# Shaping a nanobody against an SDR oxidoreductase

The target is an SDR family oxidoreductase from Pseudomonadota: MDISEGPLSLKDKTAVVTGAGAGIGQAIAQLFAQAGAKVVVADINADAAESVAHAIREAGGKAVAAAADVSQDVQVAAMLDRAISEFGSLDVLVNNAAIFPKKPFLEVDAAFWDKLHSVNLRGTFLCLREAIRRMQAQGTGGAIVNISSVSSMQAVVYHNATYNASKAGVNSLTKTTALEFAADGIRVNAVLPGGVLTAGAKAAGSNIELKGPIMGPGRIPLGKMGDPEDIAMAALFFASPASRLITGQLLAVDGGFQVS

The starting binder is a nanobody: EVQLVESGGGLVQPGGSLTLSCAASGFTSSNYIAAWYRQAPGKKRELVAYILDDGSTNYMDSVKGRFTISRDNAKNSVYLQMNSLRAEDTAVYYCAKRDTSTIRRPGDPPLYWGQGTLVTVSS

Computed backbone of the complex, before any changes:
């Protein structure tokens, strides 16, 4: 199957994917390259970003790595400028970079709150603002996909208040920027993953023991946790011409979790 | 009515320099994005350089270090300084501008364009 030859095609488009060195972001970057995009693989971990970009090139795609901390204005601008200087355009942005440490609500201090929001919420804001500026300079429209979470809509994991608030903010930014920039031909949508099994990423710094209603029997009606590729396909749909009349939407990709 | 007029094109030898100018009339905003594009014969139009509403600039790798975009808001003008010109820089050059201080209405053009100015680099 050649997805670069149909309505999901990103042929001749340049995409920037943040947090693309692992997990969901890596799956998105790889799928977008397979769909014909030229991909900037952005991650705070330079080696991880280069490993993914190299793998894309070995598979016959076009990619470069960009080391970027999305909480830093200058690094966000440089990352997005890289797309234009290397590949000639910025057409798609995927805001996937995030951190998700858990902490009991009464133990959350300002430093913990600020750090998480600096990446998840302010980082998404910075990338949105700077991408829109560049898409406006091009005059060719664009597509932006924000990776949010079902936790932005339902509180189903204990000790997750700071993260949930940040992702609810991402949902609001999605709707607001979709409205404000529709006349520029810029669409902005969000994918809300449920539980997703990523290779190795859970062990590296996440709590492998999730607590809360998310662990209840029957909570995933389709019967299993998602894979990163399930999220990547939804992101591709929103990034591609297949969704040309879709903007401002929040799409749960959760195996039915939100309706159970 | 917004009009953009490019000037400064011409014939130049490899290694030479030119300055392109883009003068606007009917464009009153001081908060705008401007860009230079070029189109070589038989090729797609490509973005060369831009300057954002906050004054920051960027360039395609093929011209970085050789070309400089700038603007003079008192003269309502945007410039492209082109140094160390090469045969592959031969193209029609277009300027484009976008007001960022107002919300675009449906049907408004995404950018205002000039008619272009030809740059030929040959010996």
């Amino acid at each position: 199957m050649d997805i670069s030859e149909g309505p999901l095609s990103l042929k001749d488009k340049t995409a920037v994917v943040t947090g693309a060195g692992a997990g969901i972001g890596q799956a998105i970057a790889q799928l977008f390259a397979q769909a014909g995009a030229k991909v900037v693989v952005a991650d705070i971990n330079a080696d991880a970003a280069e490993s993914v970009a190299h793998a894309i090139r070995e598979a016959g795609g076009k990619a470069v790595a960009a080391a970027a901390d999305v909480s830093q204005d200058v690094q966000v601008a440089a990352m997005l400028d890289r797309a234009i200087s290397e590949f000639g355009s910025l057409d798609v942005l995927v805001n996937n970079a995030a951190i998700f440490p858990k902490k009991p609500f009464l133990e959350v201090d300002a430093a913990f709150w600020d750090k998480l929001h600096s990446v998840n919420l302010r980082g998404t804001f910075l990338c949105l603002r700077e991408a829109i500026r560049r898409m406006q300079a091009q005059g060719t429209g664009g597509a932006i996909v924000n990776i949010s979470s079902v936790s932005s809509m339902q509180a189903v994991v204990y000790h997750n208040a700071t993260y949930n608030a940040s992702k609810a903010g991402v949902n609001s930014l999605t709707k607001t920027t979709a409205l404000e920039f529709a006349a520029d031909g810029i669409r902005v949508n969000a994918v809300l993953p449920g539980g997703v099994l990523t290779a190795g990423a859970k062990a590296a710094g996440s709590n492998i023991e999730l607590k809360g209603p998310i662990m209840g029997p029957g909570r995933i009606p389709l019967g299993k946790m998602g894979d990163p590729e399930d999220i990547a396909m939804a992101a591709l749909f929103f990034a591609s011409p297949a969704s040309r009349l879709i903007t401002g939407q929040l799409l749960a990709v959760d195996g039915g979790f939100q309706v159970s | 009515e917004v009009q953009l007029v490019e000037s400064g094109g011409g014939l130049v030898q490899p290694g030479g320099s030119l300055t392109l100018s883009c003068a606007a009339s009917g464009f009153t905003s001081s908060n705008y994005i401007a860009a230079w594009y070029r189109q070589a014969p038989g090729k797609k139009r490509e973005l060369v350089a831009y300057i954002l509403d906050d004054g920051s600039t960027n360039y395609m790798d093929s011209v970085k270090g050789r070309f400089t975009i700038s603007r003079d808001n008192a003269k309502n003008s945007v410039y492209l300084q082109m140094n160390s010109l090469r045969a592959e820089d031969t193209a029609v050059y277009y300027c484009a501008k976008r007001d960022t201080s107002t919300i675009r209405r449906p049907g408004d053009p995404p950018l205002y364009w000039g008619q272009g100015t030809l740059v030929t680099v040959s010996s």

The site is mostly helical. It takes in target residues D81, I84 and S85, a stretch from R133 to Q138 that runs into a loop at G139, and the pair A183 and D184. Of the nanobody's binding loops, CDR1 and CDR2 meet the R133 helix, CDR2 also reaches D81, and CDR3 faces G139 and D184. Numbering runs sequentially along each chain, not by an antibody scheme.

The structures here are modeled, and every binding effect is a prediction, not a measurement. Each candidate is built on and compared with the working design, the best so far.

## CDR3 and its acidic neighbors

The binder's R98 rests against target Q136 and forms a salt bridge with D184. After R98→V, how well does the nanobody bind?

Prediction: Probably less well than before. The candidate has no reliable placement on the target. The missing charge may contribute, or branched valine may simply suit the base of CDR3 poorly.

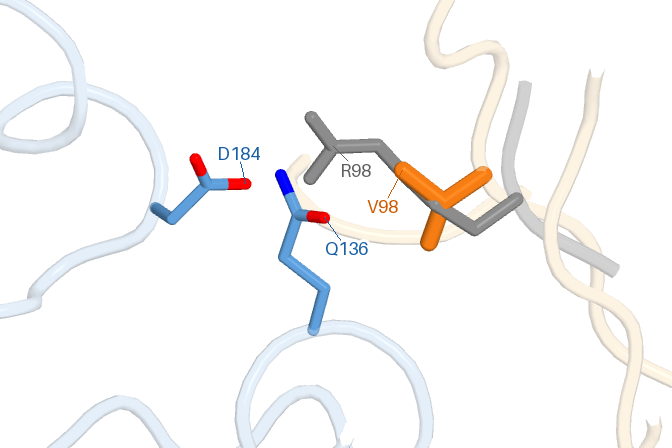
R98→V beside target Q136 and D184, with the old side chain gray, the new one orange and target residues blue. The close-ups each come from a single predicted structure, whose polar contacts are dashed; only those that persist from model to model count as bonds in the text.

The binder's L111 lies against target G139. If L111→F goes in, is the complex more or less stable?

Prediction: Less stable. Where the nanobody sits becomes uncertain. Glycine offers only backbone to lean on, and a rigid ring may fit there less easily than leucine.

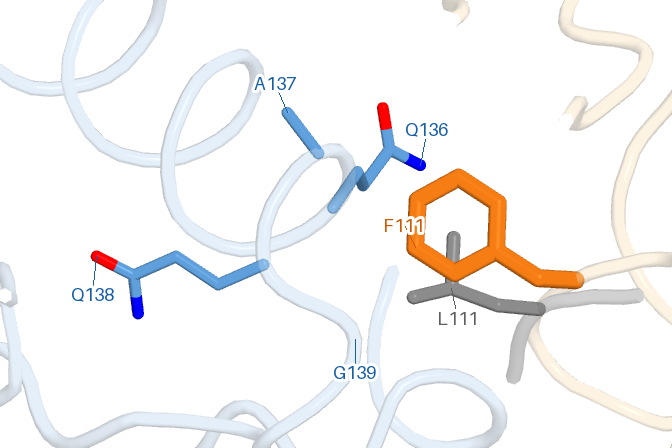
L111→F with target Q136, A137, Q138 and G139.

The binder's I103 just grazes target E180. Does I103→D sacrifice binding strength?

Prediction: Yes, predicted strength falls. No dependable arrangement emerges, but repulsion between the new aspartate and E180 is a plausible cause.

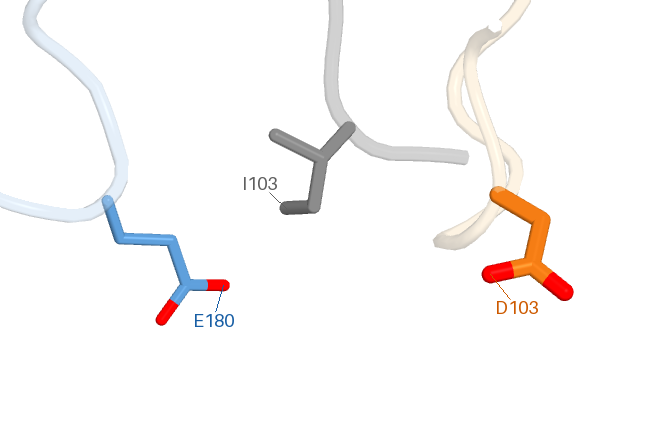
I103→D, overlaid on the earlier pose, beside target E180.

## The helical face

On the binder, I33 touches target R133, Q136 and A137. Y50 hydrogen-bonds to D81 and R134 and contacts I84, R134 and A137, while R104 holds A183's backbone and pairs with D184. What does I33→N + Y50→T + R104→K mean for binding?

Prediction: Reduced binding, so the starting sequence remains the working design. The complex cannot be modeled with confidence. Smaller, polar side chains at 33 and 50 may give up packing, though no single change can be blamed.

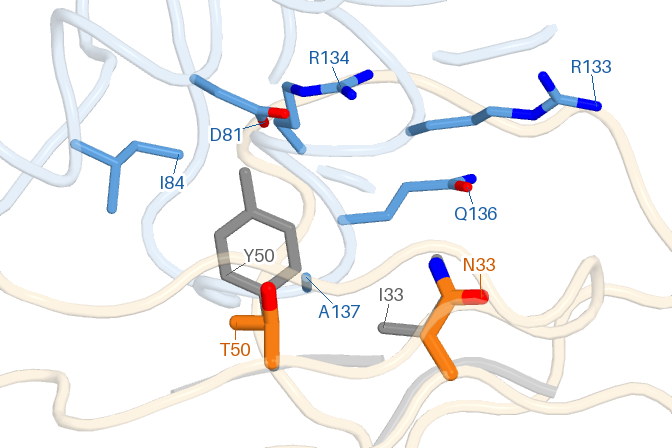
Y50→T + I33→N, overlaid on the earlier pose, with target D81, I84, R133, R134, Q136 and A137.

The binder's N58 sits against target D81 and hydrogen-bonds to its backbone. After N58→F, how well does the nanobody bind?

Prediction: Probably better than before, and F58 joins the working design. The ring spreads across D81, I84 and S85. Covering hydrophobic I84 likely outweighs the lost hydrogen bonds, which include those from binder Y37 to target Q138 and binder D61 to target S85.

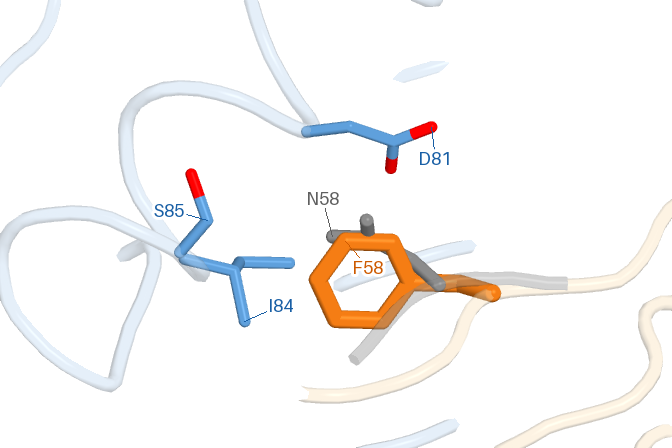
N58→F with target D81, I84 and S85.

The binder's I33 now touches target R133 and A137, its D54 pairs with R133 near the like-charged E130, and its R104 still holds A183 and D184. With I33→Y + D54→Y + R104→N, is the complex more or less stable?

Prediction: Much less stable. The candidate finds no convincing position. Removing the charged partners of R133 and D184 while adding bulky rings could explain this, but the effects cannot be separated.

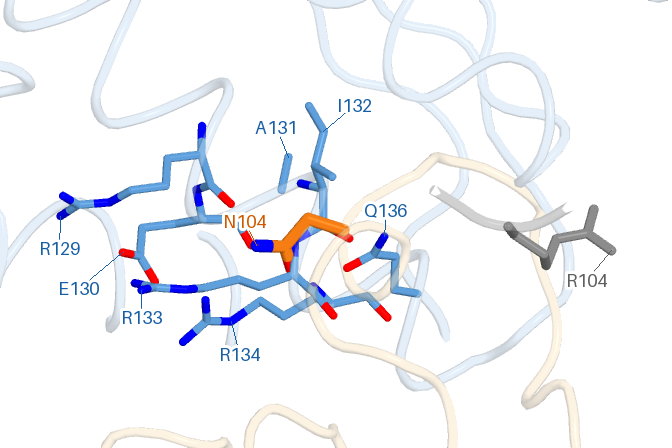
R104→N, overlaid on the earlier pose, in a view including target E130, R133, R134 and Q136.

## CDR3 and the G139 loop

In the binder's CDR3, R98 pairs with target D184, I103 leans on E180, and P110 lies against G139. Does R98→P + I103→P + P110→K sacrifice binding strength?

Prediction: No, predicted strength improves, and all three changes are carried forward. P98 meets Q136, P103 has no lasting target contact, and K110 only brushes G139. Nearby, binder L111 gains contact with target Q138, while binder Y37 loses its hydrogen bond to A137. These trades do not clearly explain the gain. The new prolines may stiffen CDR3 in a useful shape, but the credit belongs to the set.

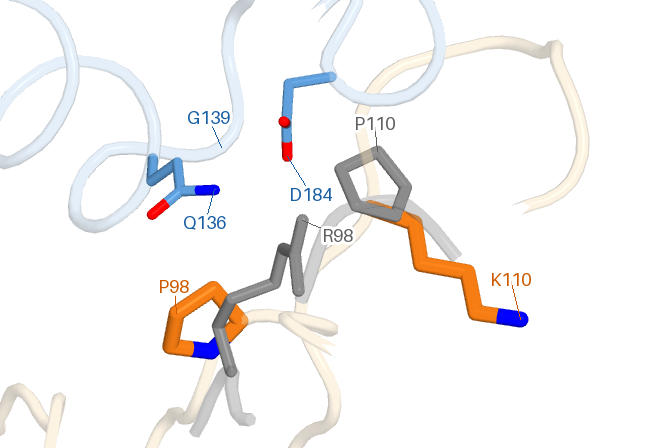
R98→P + P110→K with target Q136, G139 and D184.

The binder's D99 makes only glancing contact with target D184. What is the binding consequence of D99→T?

Prediction: Reduced binding. T99 touches D184 just as lightly, and binder Y50 gains contact with target A137, so the contacts leave the drop unexplained. Aspartate may help support the loop itself.

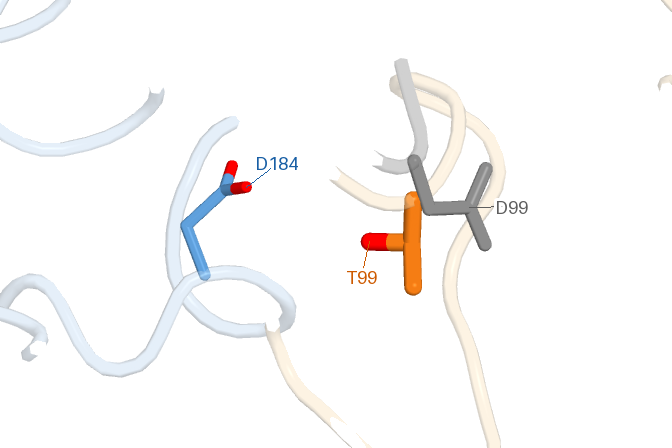
D99→T beside target D184.

The binder's P109 nestles among target G139, T140, G141, D184 and G185. After P109→E, how well does the nanobody bind?

Prediction: Probably less well than before. E109 merely skims Q138 and G139. Compact proline seems to suit this glycine-rich surface, whereas glutamate is flexible and brings negative charge toward D184.

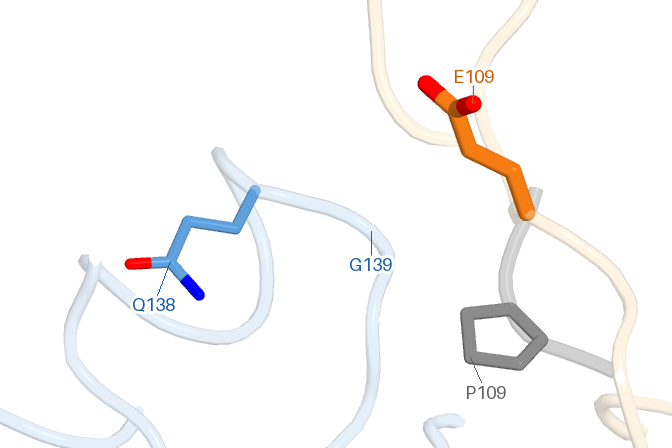
P109→E near target Q138 and G139, with the old binder overlaid on the new pose.

The binder's Y50 hydrogen-bonds to target D81 and R134 and touches I84, its G107 grazes A183, and its P109 occupies the patch around G139. If Y50→L + G107→H + P109→A goes in, is the complex more or less stable?

Prediction: Far less stable. There is no trustworthy pose to inspect. Leucine cannot make tyrosine's hydrogen bonds, and replacing glycine and proline may reshape CDR3. Any of these could contribute.

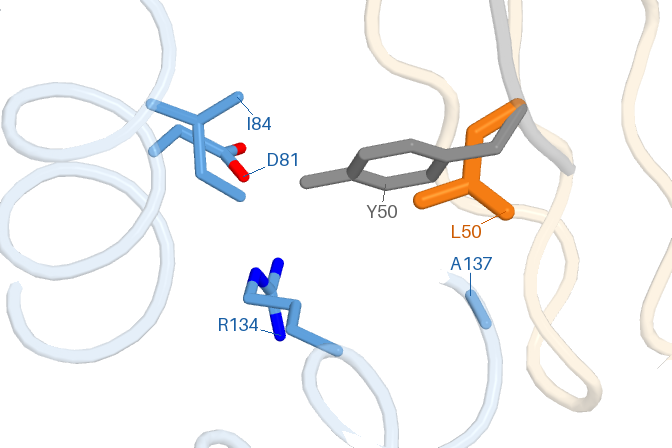
Y50→L, overlaid on the earlier pose, with target D81, I84, R134 and A137.

The working design still has P109 against target G139 to G141, D184 and G185. Does P109→N sacrifice binding strength?

Prediction: Yes, the expected loss is large. N109 keeps no consistent contact, and the nanobody shifts on the target. Since asparagine is neutral, charge alone cannot explain this position's sensitivity. Proline's shape and rigidity probably matter.

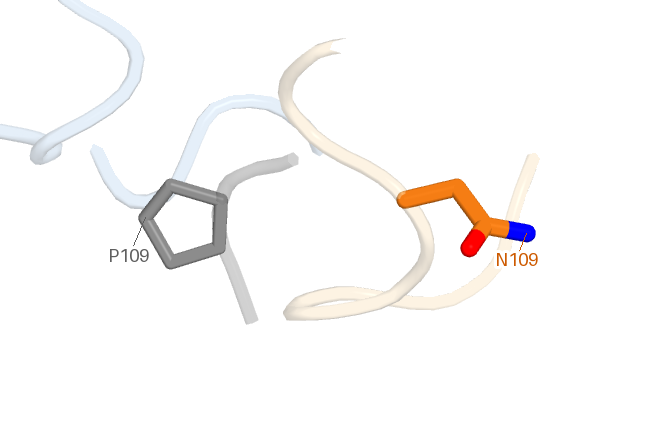
P109→N, with the old binder overlaid on the new pose and no target residue close enough to draw.

## The R133 helix and its surroundings

The binder's L52 rests on target R133 and R134. What does L52→Y do to binding?

Prediction: Enhanced binding, and Y52 enters the working design. It keeps both arginine contacts and also reaches A137. Its neighbor Y50 trades contact with target I84 and hydrogen bonds to D81 and R134 for packing against A137 and Q138. Aromatic rings lie well against arginine side chains, and broader coverage of this helix likely repays the lost bonds.

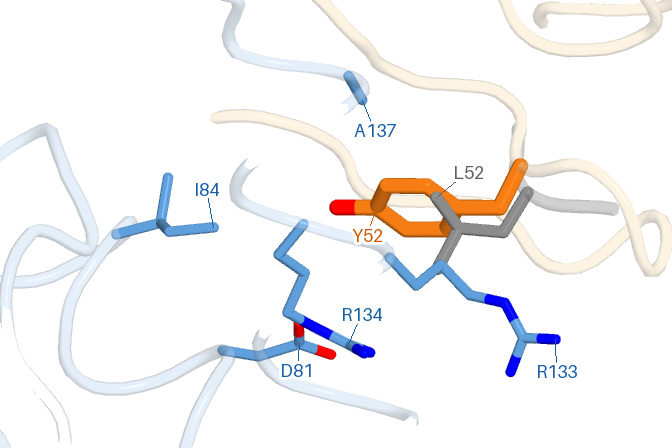
L52→Y with target D81, I84, R133, R134 and A137.

The binder's P98 sits against target Q136. After P98→V, how well does the nanobody bind?

Prediction: Probably less well than before. V98 only brushes Q136 and A137, and binder R104 loses its hold on target A183. That more distant loss suggests proline helps position the rest of CDR3.

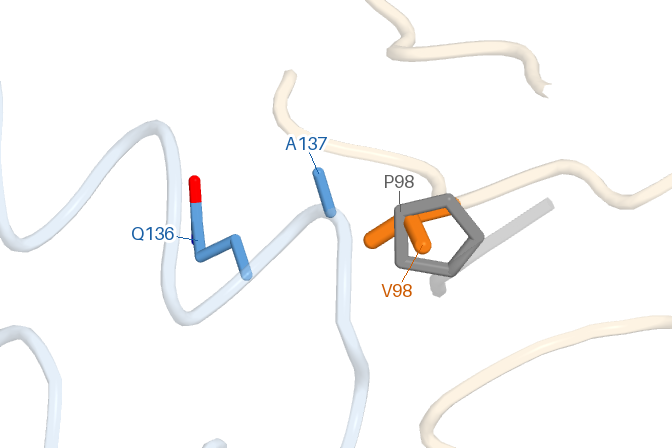
P98→V with target Q136 and A137.

The binder's K110 scarcely reaches target G139. With K110→L, is the complex more or less stable?

Prediction: Much less stable. The binding position becomes unclear, which so faint a contact does not explain. A hydrophobic leucine here might favor a different loop shape.

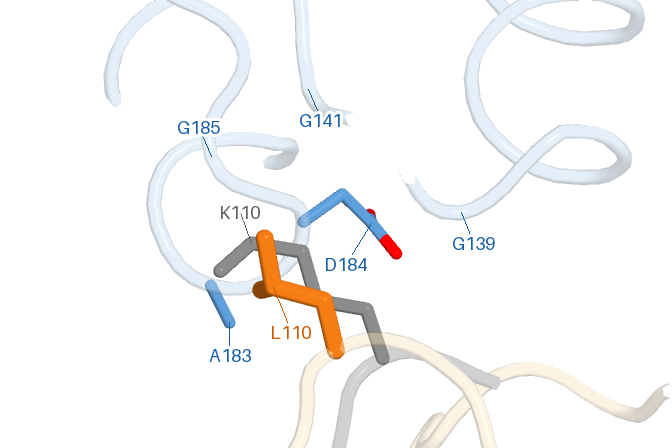
K110→L with target G139, G141, A183, D184 and G185.

The binder's F58 covers target D81, I84 and S85. Does F58→M sacrifice binding strength?

Prediction: Yes, modeled strength drops. Methionine touches the same residues, so the difference probably lies in the fit, with a flat, rigid ring serving better than a flexible chain.

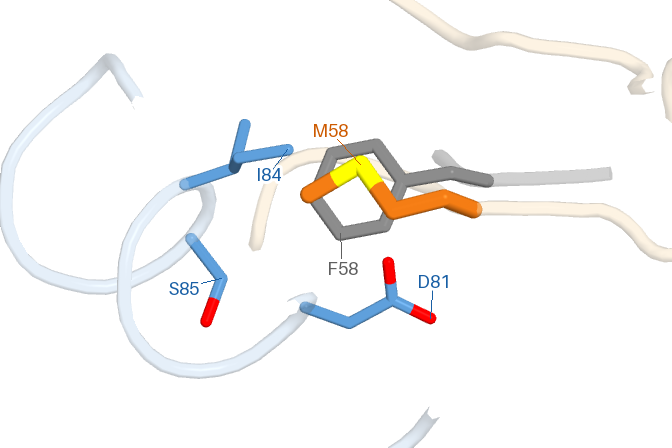
F58→M with target D81, I84 and S85.

The binder's S30, in CDR1, has no persistent contact with the target. What is the binding consequence of S30→T?

Prediction: Essentially unaltered binding, and the working design keeps serine. T30 does not engage the target either, so the extra methyl group likely has little to affect.

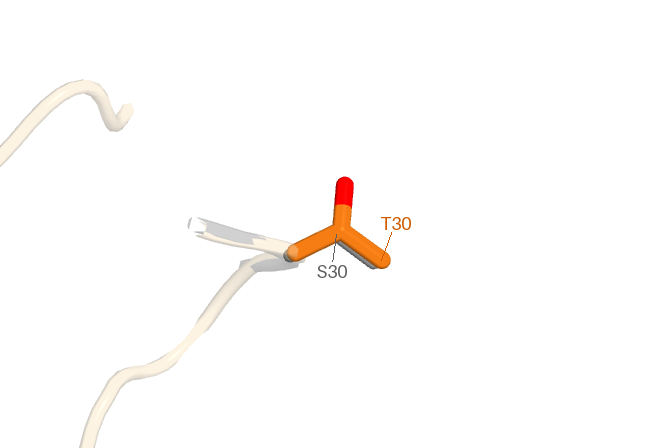
S30→T, with no target residue close enough to draw.

## The whole interface

The best design carries L52→Y + N58→F + R98→P + I103→P + P110→K: EVQLVESGGGLVQPGGSLTLSCAASGFTSSNYIAAWYRQAPGKKRELVAYIYDDGSTFYMDSVKGRFTISRDNAKNSVYLQMNSLRAEDTAVYYCAKPDTSTPRRPGDPKLYWGQGTLVTVSS

It is predicted to bind far better than the starting nanobody, and confidence in its modeled interface is moderate.

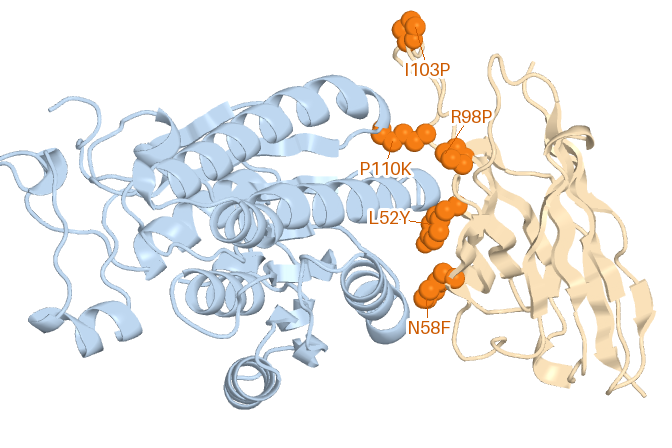
The final complex, with the target pale blue, the binder pale orange and side chains that differ from the start as orange spheres.

On the target's helices, the predictions favor aromatic side chains from the binder's CDR2: F58 across D81, I84 and S85, and Y52 across R133, R134 and A137, with Y50 beside it on A137 and Q138. The binder's acidic D53 and D54 pair with target R133, and its I33 lies against Q136 and A137, though none of these three is tested alone.

In CDR3, the predictions appear to favor a well-held shape. That means proline at binder position 98 against target Q136, proline at 109 by the G139 loop, and leucine at 111 on Q138 and G139, with R104 retained on target A183. They argue against valine at 98, aspartate at 103, a phenyl ring at 111 and methionine at 58. They also favor keeping the binder's D99 and K110, which hardly touch the target yet lose predicted binding when changed to threonine and leucine, respectively.